Biochemist: The target is UPF0122 protein DCP51_01130 from Bacillota: MDDKRAVICKLIDFYAGVLSTRQREVLELYYYEDFSLAEIAENLGITRQGVRDNIKHGEEALFDFEDKLGLIKKNVFISETAHRIIELTDNEKIKELASEIIVSCS

The starting antibody Fv, numbered sequentially along each chain, is: VH: DVQLVESGGGLVQPGGSRKLSCAASGFTFEFAEMHWVRQAPEMGLEWVAYISLDGEEKYYGDTVKGRFTISRDNPKNTLFLQMTSLRSEDTAMYYCARDQPRMVEFGWGFQYWGQGTSVTVSS VL: NIMLTQSPSSLAVSAGERVTMSCKSTQSLLNEDLDADDLAWYQQKPGQSPKLLIYWASSRDSGVPDRFTGSGSGTDFTLTINSVQPEDLAVYYCHQSYNGSTFGGGTKLEIK

Backbone model:
């Protein structure tokens, strides 16, 4: 469950721009702000059914984009590779460049 | 295009062992919860096992607990079912199925299924 | 352990007729936080893998025809096919994942 929440938060970070405004609002309230479905429904003036439908469809869109584009997967590969570069060298300029790559992936 | 392809079935003697595989493609495998479901000849569906995204949580149906082990190799996009101490009642078509992502313990159901691999335990 | 009982075990109808089938749970499947029941319906045509029809008791999966309707809440659930078509020949299963995972015994539908 905790791993799943972390994955979805990362998907929102990468892909929120592909969501409808309502899907993004609902997902951010649920995952970032930890609102209950009832609280989201009251906040947005919709039913709890509308909230859970927006969560489901928003999550489906996020996973579908990662399935097709793989931005998270590429980001992890780049970060891990940069860490291995740091481990393999004593050159401080090379370590600095690899560290910059790692920071850009955060 | 989501695909799940089971393999590794066949004939096996009672008390024997068999390892089933499910090759996954068309989705981010490491982000999917996975299941095994079986169906004995002329019978209904029976849930067999569940595995979490990282493989750290596993649950089993009562009829197979202690004899079957679910596992996954995320870099290779492969799900496994190790079966031991096989009995004639384990004879079935074995399906792998993808659960939908969930933030809570409620299913949207298994939207994607493989075609199945047949295991026959002959005594 | 949650058990699901489906009835009838089988039935045969003519194309165009309305069909209902029942799924009863030994425990409530309602998640009050979601305001939804963790109950799904599957269709399995001869020689095929199961196909998801209904989730959360009454929501149709994408591409499922409007003639399929899920209803009920708590412990009593119904799948209705409003005007049965020849291609609806299948076994229909209900499934819960509220606590663990359990399938019902199935309802076999034949079309005359």

Structural biologist: Every structure and binding effect here is computed rather than measured.

Biochemist: The first round makes heavy F to Y at position 31 and light L to E at position 34. The phenylalanine rests on target V7, F63, E66 and I72; the leucine touches target L37 and hydrogen-bonds through backbone to R52. Any binding penalty?

Structural biologist: Yes, a predicted penalty. Heavy Y31 loses target I72, and light E34 loses the bond to target R52. Added polarity may suit these greasy spots poorly, though neither mutation is isolated.

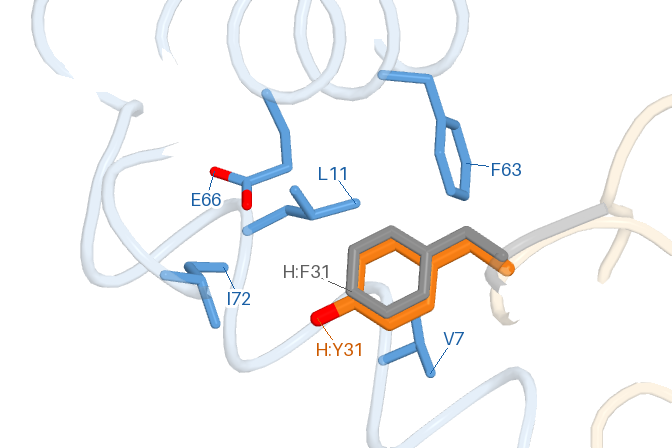
Heavy F to Y at position 31, old side chain gray and new orange, with target V7, F63, E66 and I72 in blue. Throughout, dashed lines are the polar contacts of just the one model drawn; some don't hold up in repeat predictions, and the text doesn't count them.

Biochemist: Is heavy R to P at position 102 an improvement? The arginine has a backbone hydrogen bond with target K4.

Structural biologist: Yes, a predicted improvement, and the new incumbent. Proline only grazes target K4, Y31 and E59, but heavy V104 settles against target R5 and takes over Y31 from heavy M103. Proline may stiffen the loop, and shedding a positive charge near target K4 could help.

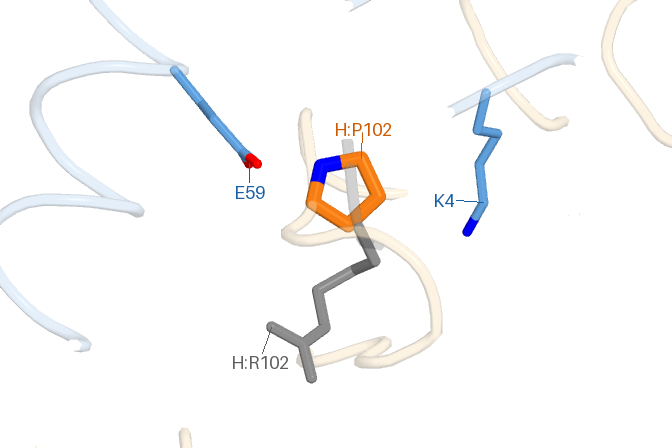
Heavy R to P at position 102, with target K4 and E59.

Biochemist: Next come heavy P to E at positions 101 and 102, heavy M to W at position 103, and light D to Q at position 35. The heavy residues mainly contact target F63, L37, R52, I55 and E59; the aspartate salt-bridges target R48. How does recognition fare?

Structural biologist: Modelled recognition suffers badly, and no reliable placement emerges. Acids near target E59, extra bulk or removing the salt bridge could each contribute.

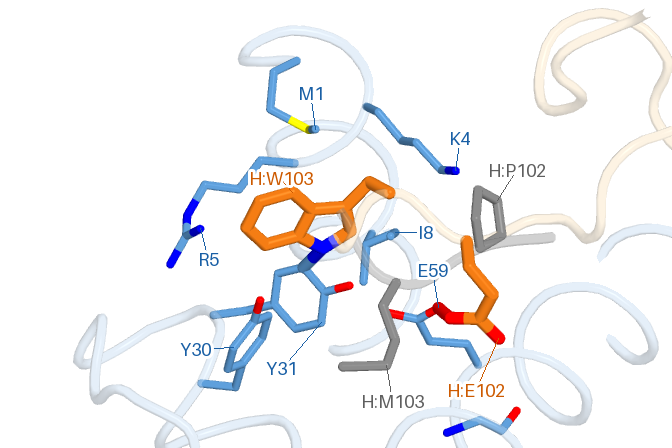
Heavy M to W at position 103 and P to E at position 102, with target residues including K4, Y31, K56 and E59.

Biochemist: Any penalty from heavy E to K at position 56, which has no lasting target contact?

Structural biologist: None predicted, and no bonus either, so the incumbent stays. Lysine makes no stable contact, which probably explains why reversing the charge matters little.

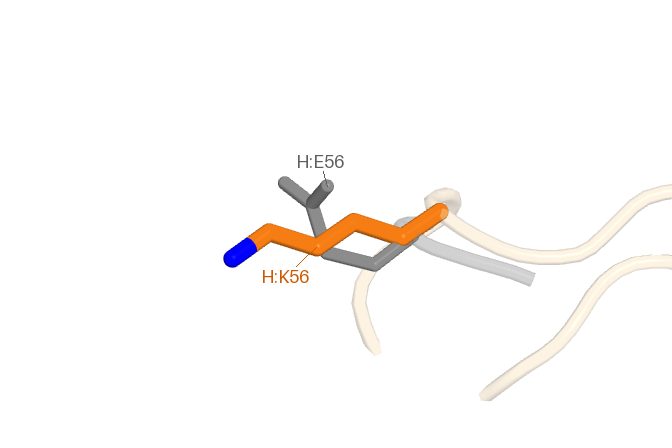
Heavy E to K at position 56, with no target residue near enough to draw.

Biochemist: Do heavy P to N at position 101 and light W to G at position 56 improve on the incumbent? The proline lies against target F63, the tryptophan against target R52 and K56.

Structural biologist: No, a large predicted step backward. The binder cannot be placed with confidence. Both mutations remove rings, plausibly costing packing surface and loosening the loops.

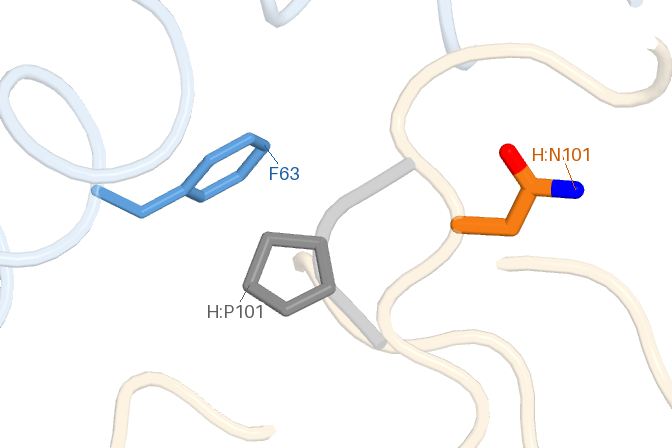
Heavy P to N at position 101 beside target F63, with the variant laid onto the earlier design's pose.

Biochemist: What does light W to F at position 56 alone do to recognition, given those same contacts?

Structural biologist: Predicted recognition suffers. Phenylalanine holds no steady contact, and light L34 leaves target R52, although heavy P102 gains target F63. The broader tryptophan ring seems necessary to reach the long side chains of target R52 and K56.

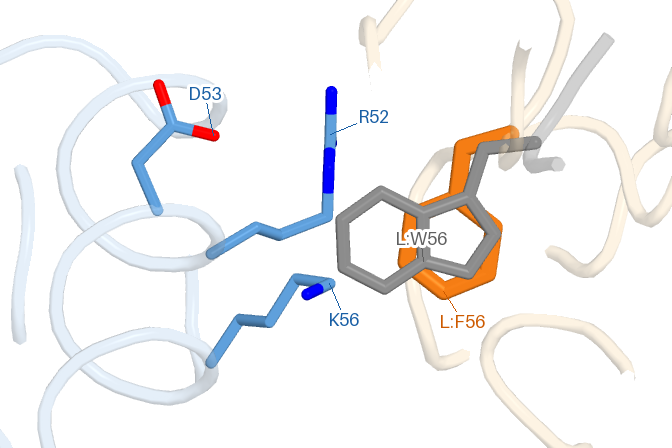
Light W to F at position 56, with target R52, D53 and K56.

Biochemist: Now take heavy V to T at position 104 and W to Y at position 108, with light L to V at position 34 and Y to K at position 55. The original valine touches target R5 and Y31, the leucine target R52, and both aromatics target K56. Any penalty?

Structural biologist: Yes, a computed penalty. Heavy Y108 hydrogen-bonds to target E59, light K55 salt-bridges target E60, and light V34 meets target L37. But heavy T104 merely brushes target K4, heavy T28 trades its bonds to target D67 for E66, and heavy F31 loses target F63. New polar contacts apparently fail to repay the lost fit.

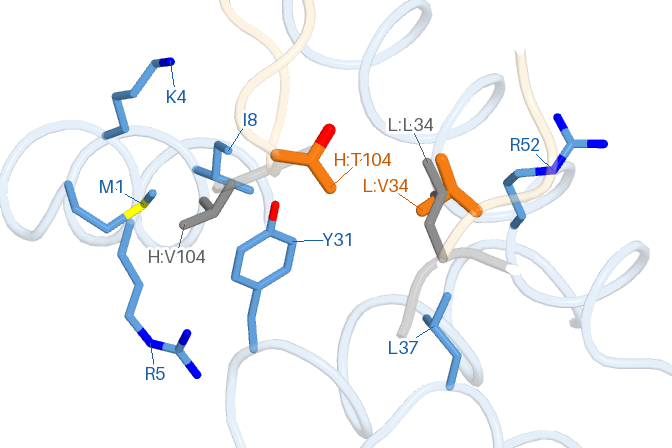
Heavy V to T at position 104 and light L to V at position 34, with target residues including R5, Y31, L37 and R52.

Biochemist: This round combines heavy E to D at position 105 and G to T at position 109 with light D to E at position 33 and D to F at position 38. Heavy E105 skims target M1, light D33 skims target L37 and R48, and the others lack stable contacts. Is it an improvement?

Structural biologist: Yes, a predicted improvement, and all four carry forward. The new residues still touch the target faintly or not at all, while heavy V104, heavy W108 and light L34 lose packing. The contacts don't explain this gain.

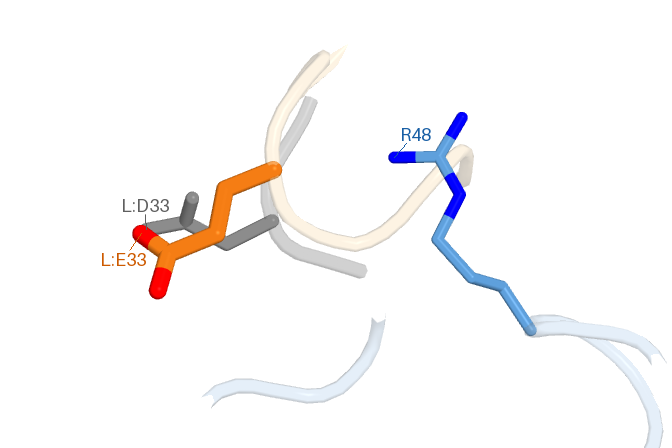
Light D to E at position 33, with target R48.

Biochemist: How does light N to D at position 99 affect recognition? The asparagine has no regular target partner.

Structural biologist: Predicted recognition looks essentially the same, and the mutation isn't kept. Aspartate finds no partner either, so its charge probably goes unused.

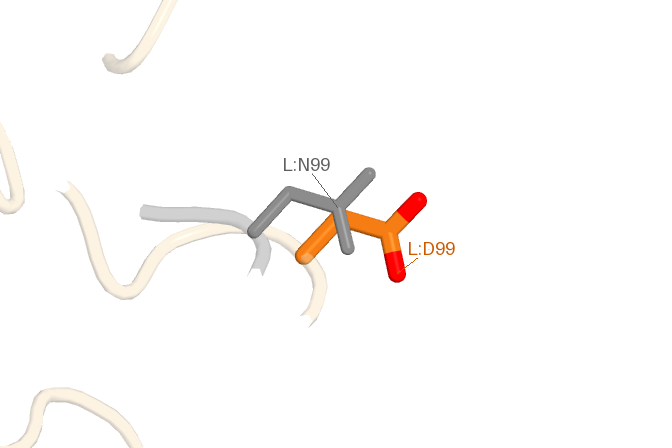
Light N to D at position 99, with no target residue in drawing range.

Biochemist: Consider heavy E to Q at position 30, P to Y at position 101 and M to E at position 103, plus light W to E at position 56. The first two graze target K73 and E59 respectively; methionine presses on target I55 and E59, tryptophan on target R52 and K56. Any penalty?

Structural biologist: Yes, a large predicted penalty, with no trustworthy pose. Glutamate may be a poor substitute for large hydrophobic side chains, especially beside target E59, but the blame can't be divided.

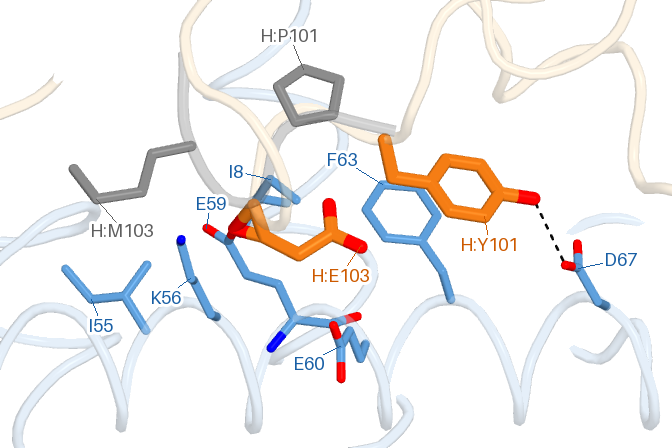
Heavy M to E at position 103 and P to Y at position 101, with target residues including I55, E59, E60 and F63.

Biochemist: Do heavy G to P at position 107 and light D to E at position 61 beat the incumbent? Neither original residue consistently touches the target.

Structural biologist: Yes, an improvement is predicted, and both join the incumbent. The proline makes no steady contact, and light E61 approaches the like charge of target E60. However, heavy V104 gains backbone hydrogen bonds to target Y30 and Y31 and packs against the latter. Proline may hold the loop in a useful shape, though its effect isn't isolated.

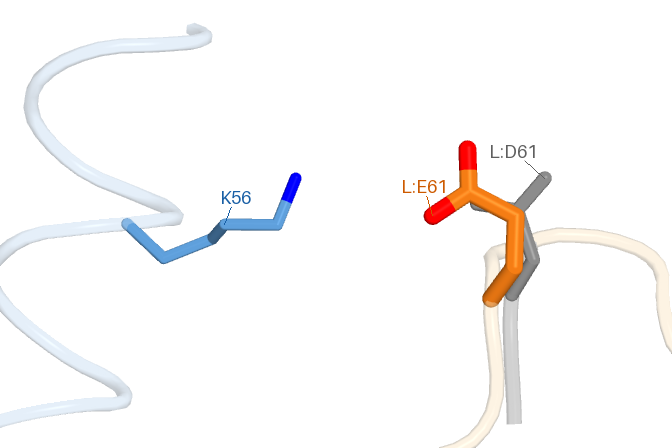
Light D to E at position 61, with target K56.

Biochemist: Next are heavy Q to D at position 100, M to I at position 103 and V to S at position 104, with light A to D at position 36. Glutamine brushes target K56, methionine meets target I55 and K56, valine holds target R5, Y30 and Y31, and alanine touches target R52. What happens to recognition?

Structural biologist: It suffers greatly in the prediction. The aspartates form salt bridges with target K56 and R52, but heavy D100 also nears target E60. Heavy I103 shifts to target I8, heavy S104 disengages, and heavy P102 and F106 lose packing. Salt bridges seem unable to replace this loop's snug fit.

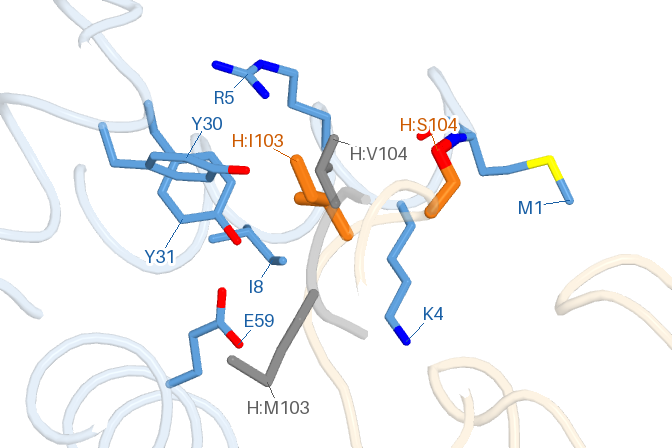
Heavy M to I at position 103 and V to S at position 104, with target residues including R5, I8, Y30 and Y31.

Biochemist: Any penalty from heavy L to E at position 53 and V to L at position 104? The original leucine covers target D3, K4 and V7, and the valine sits as before.

Structural biologist: Yes, a large computed penalty. Heavy E53 keeps only target K4, while heavy L104 still packs but loses the backbone bond to target Y31. Heavy F31 and F106 also shed contacts. An acid near target D3 may be repelled, and leucine may crowd the valine's site.

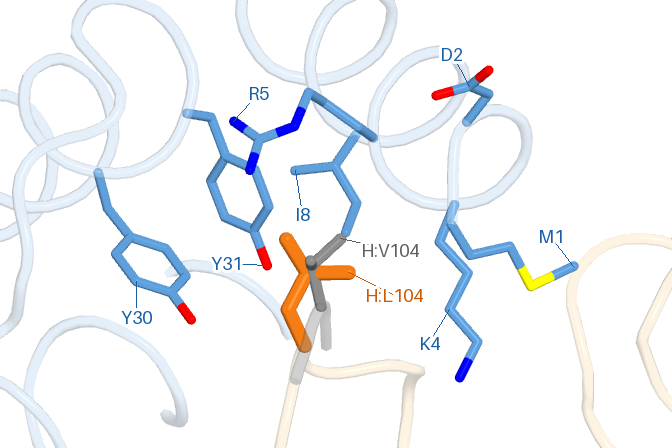
Heavy V to L at position 104, with target residues including K4, R5, Y30 and Y31.

Biochemist: Is pairing heavy E to K at position 56 with light N to D at position 99 an improvement? Neither site engages the target.

Structural biologist: No, it is predicted to be roughly equal, and the incumbent stands. Both remain without stable partners, as they do separately.

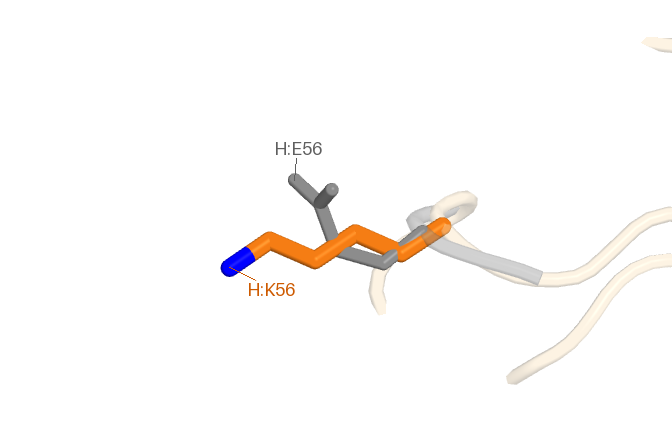
Heavy E to K at position 56, with no target residue close enough to show.

Biochemist: How does recognition respond to heavy T to N at position 28 and light D to G at position 35? Threonine hydrogen-bonds to target D67; aspartate salt-bridges target R48 and has a backbone bond with R52.

Structural biologist: Modelled recognition suffers. Asparagine touches target D67 without hydrogen bonding, and glycine keeps the backbone bond but gives up target R48. Either lost polar pairing could account for the decline.

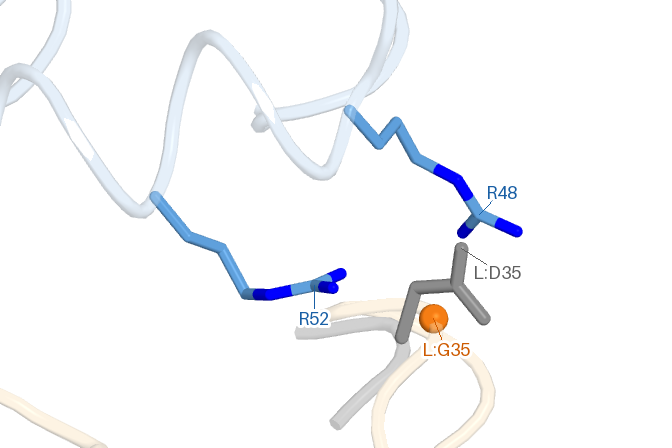
Light D to G at position 35, with target R48 and R52.

Biochemist: Take heavy L to Y at position 53, P to K at position 102 and D to E at position 105, plus light A to K at position 36. On the target, leucine contacts D3, K4 and V7, proline K4 and F63, aspartate faintly Y30, and alanine R52. Any penalty?

Structural biologist: Yes, a large one is predicted, and the binding arrangement is too uncertain to read. The lysines could be repelled by target K4 and R52, and tyrosine may be too bulky.

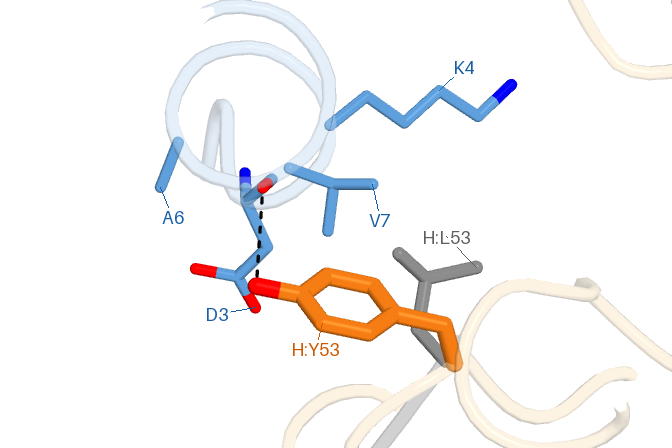
Heavy L to Y at position 53, with target D3, K4, A6 and V7.

Biochemist: Do heavy P to G at position 101 and P to L at position 102 improve on the incumbent? Both prolines touch target F63, the first also E60 and the second K4.

Structural biologist: No, a predicted step backward. Glycine only skims target K4, E59 and F63, leucine moves to target K56, and heavy F106 loses target Y30. The prolines probably supply both loop shape and packing.

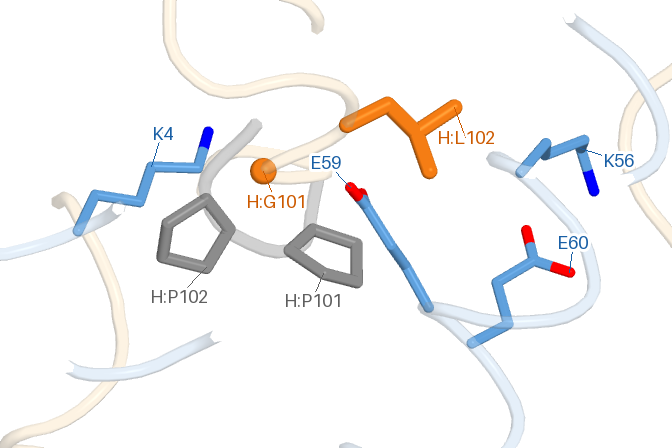
Heavy P to L at position 102 and P to G at position 101, with target K4, K56, E59 and E60 and the old binder laid onto the new pose.

Biochemist: Which design comes out best overall?

Structural biologist: The one carrying heavy R to P at position 102, E to D at position 105, G to P at position 107 and G to T at position 109, with light D to E at positions 33 and 61 and D to F at position 38. It is predicted to be far better than the start, with a confidently modelled interface: VH: DVQLVESGGGLVQPGGSRKLSCAASGFTFEFAEMHWVRQAPEMGLEWVAYISLDGEEKYYGDTVKGRFTISRDNPKNTLFLQMTSLRSEDTAMYYCARDQPPMVDFPWTFQYWGQGTSVTVSS VL: NIMLTQSPSSLAVSAGERVTMSCKSTQSLLNEELDADFLAWYQQKPGQSPKLLIYWASSRESGVPDRFTGSGSGTDFTLTINSVQPEDLAVYYCHQSYNGSTFGGGTKLEIK

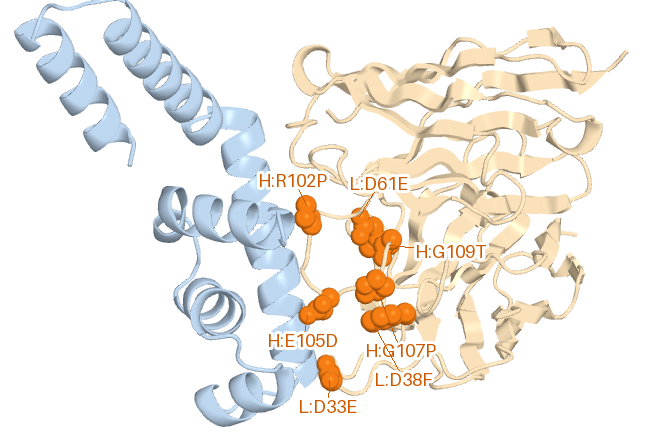
The final complex, target pale blue and binder pale orange, with side chains that differ from the start as orange spheres.

Biochemist: What does this target want from a binder?

Structural biologist: The predictions favor a proline-rich, hydrophobic heavy CDR3 against its helices: heavy P101 and P102 on target F63, heavy M103 and F106 on target I55, and a compact heavy V104 with backbone bonds to target Y30 and Y31. Nearby, they favor nonpolar heavy F31 and L53 around target V7, and the broad ring of light W56 across target R52 and K56. The polar anchors are heavy T28 with target D67, heavy E33 with target K4, and light D35 with target R48.

They disfavor shrinking light W56 and, judging from combined mutations, putting charges at the packing positions or trading close fit for extra salt bridges. Charge changes at heavy position 56 and light position 99 are expected to make little difference.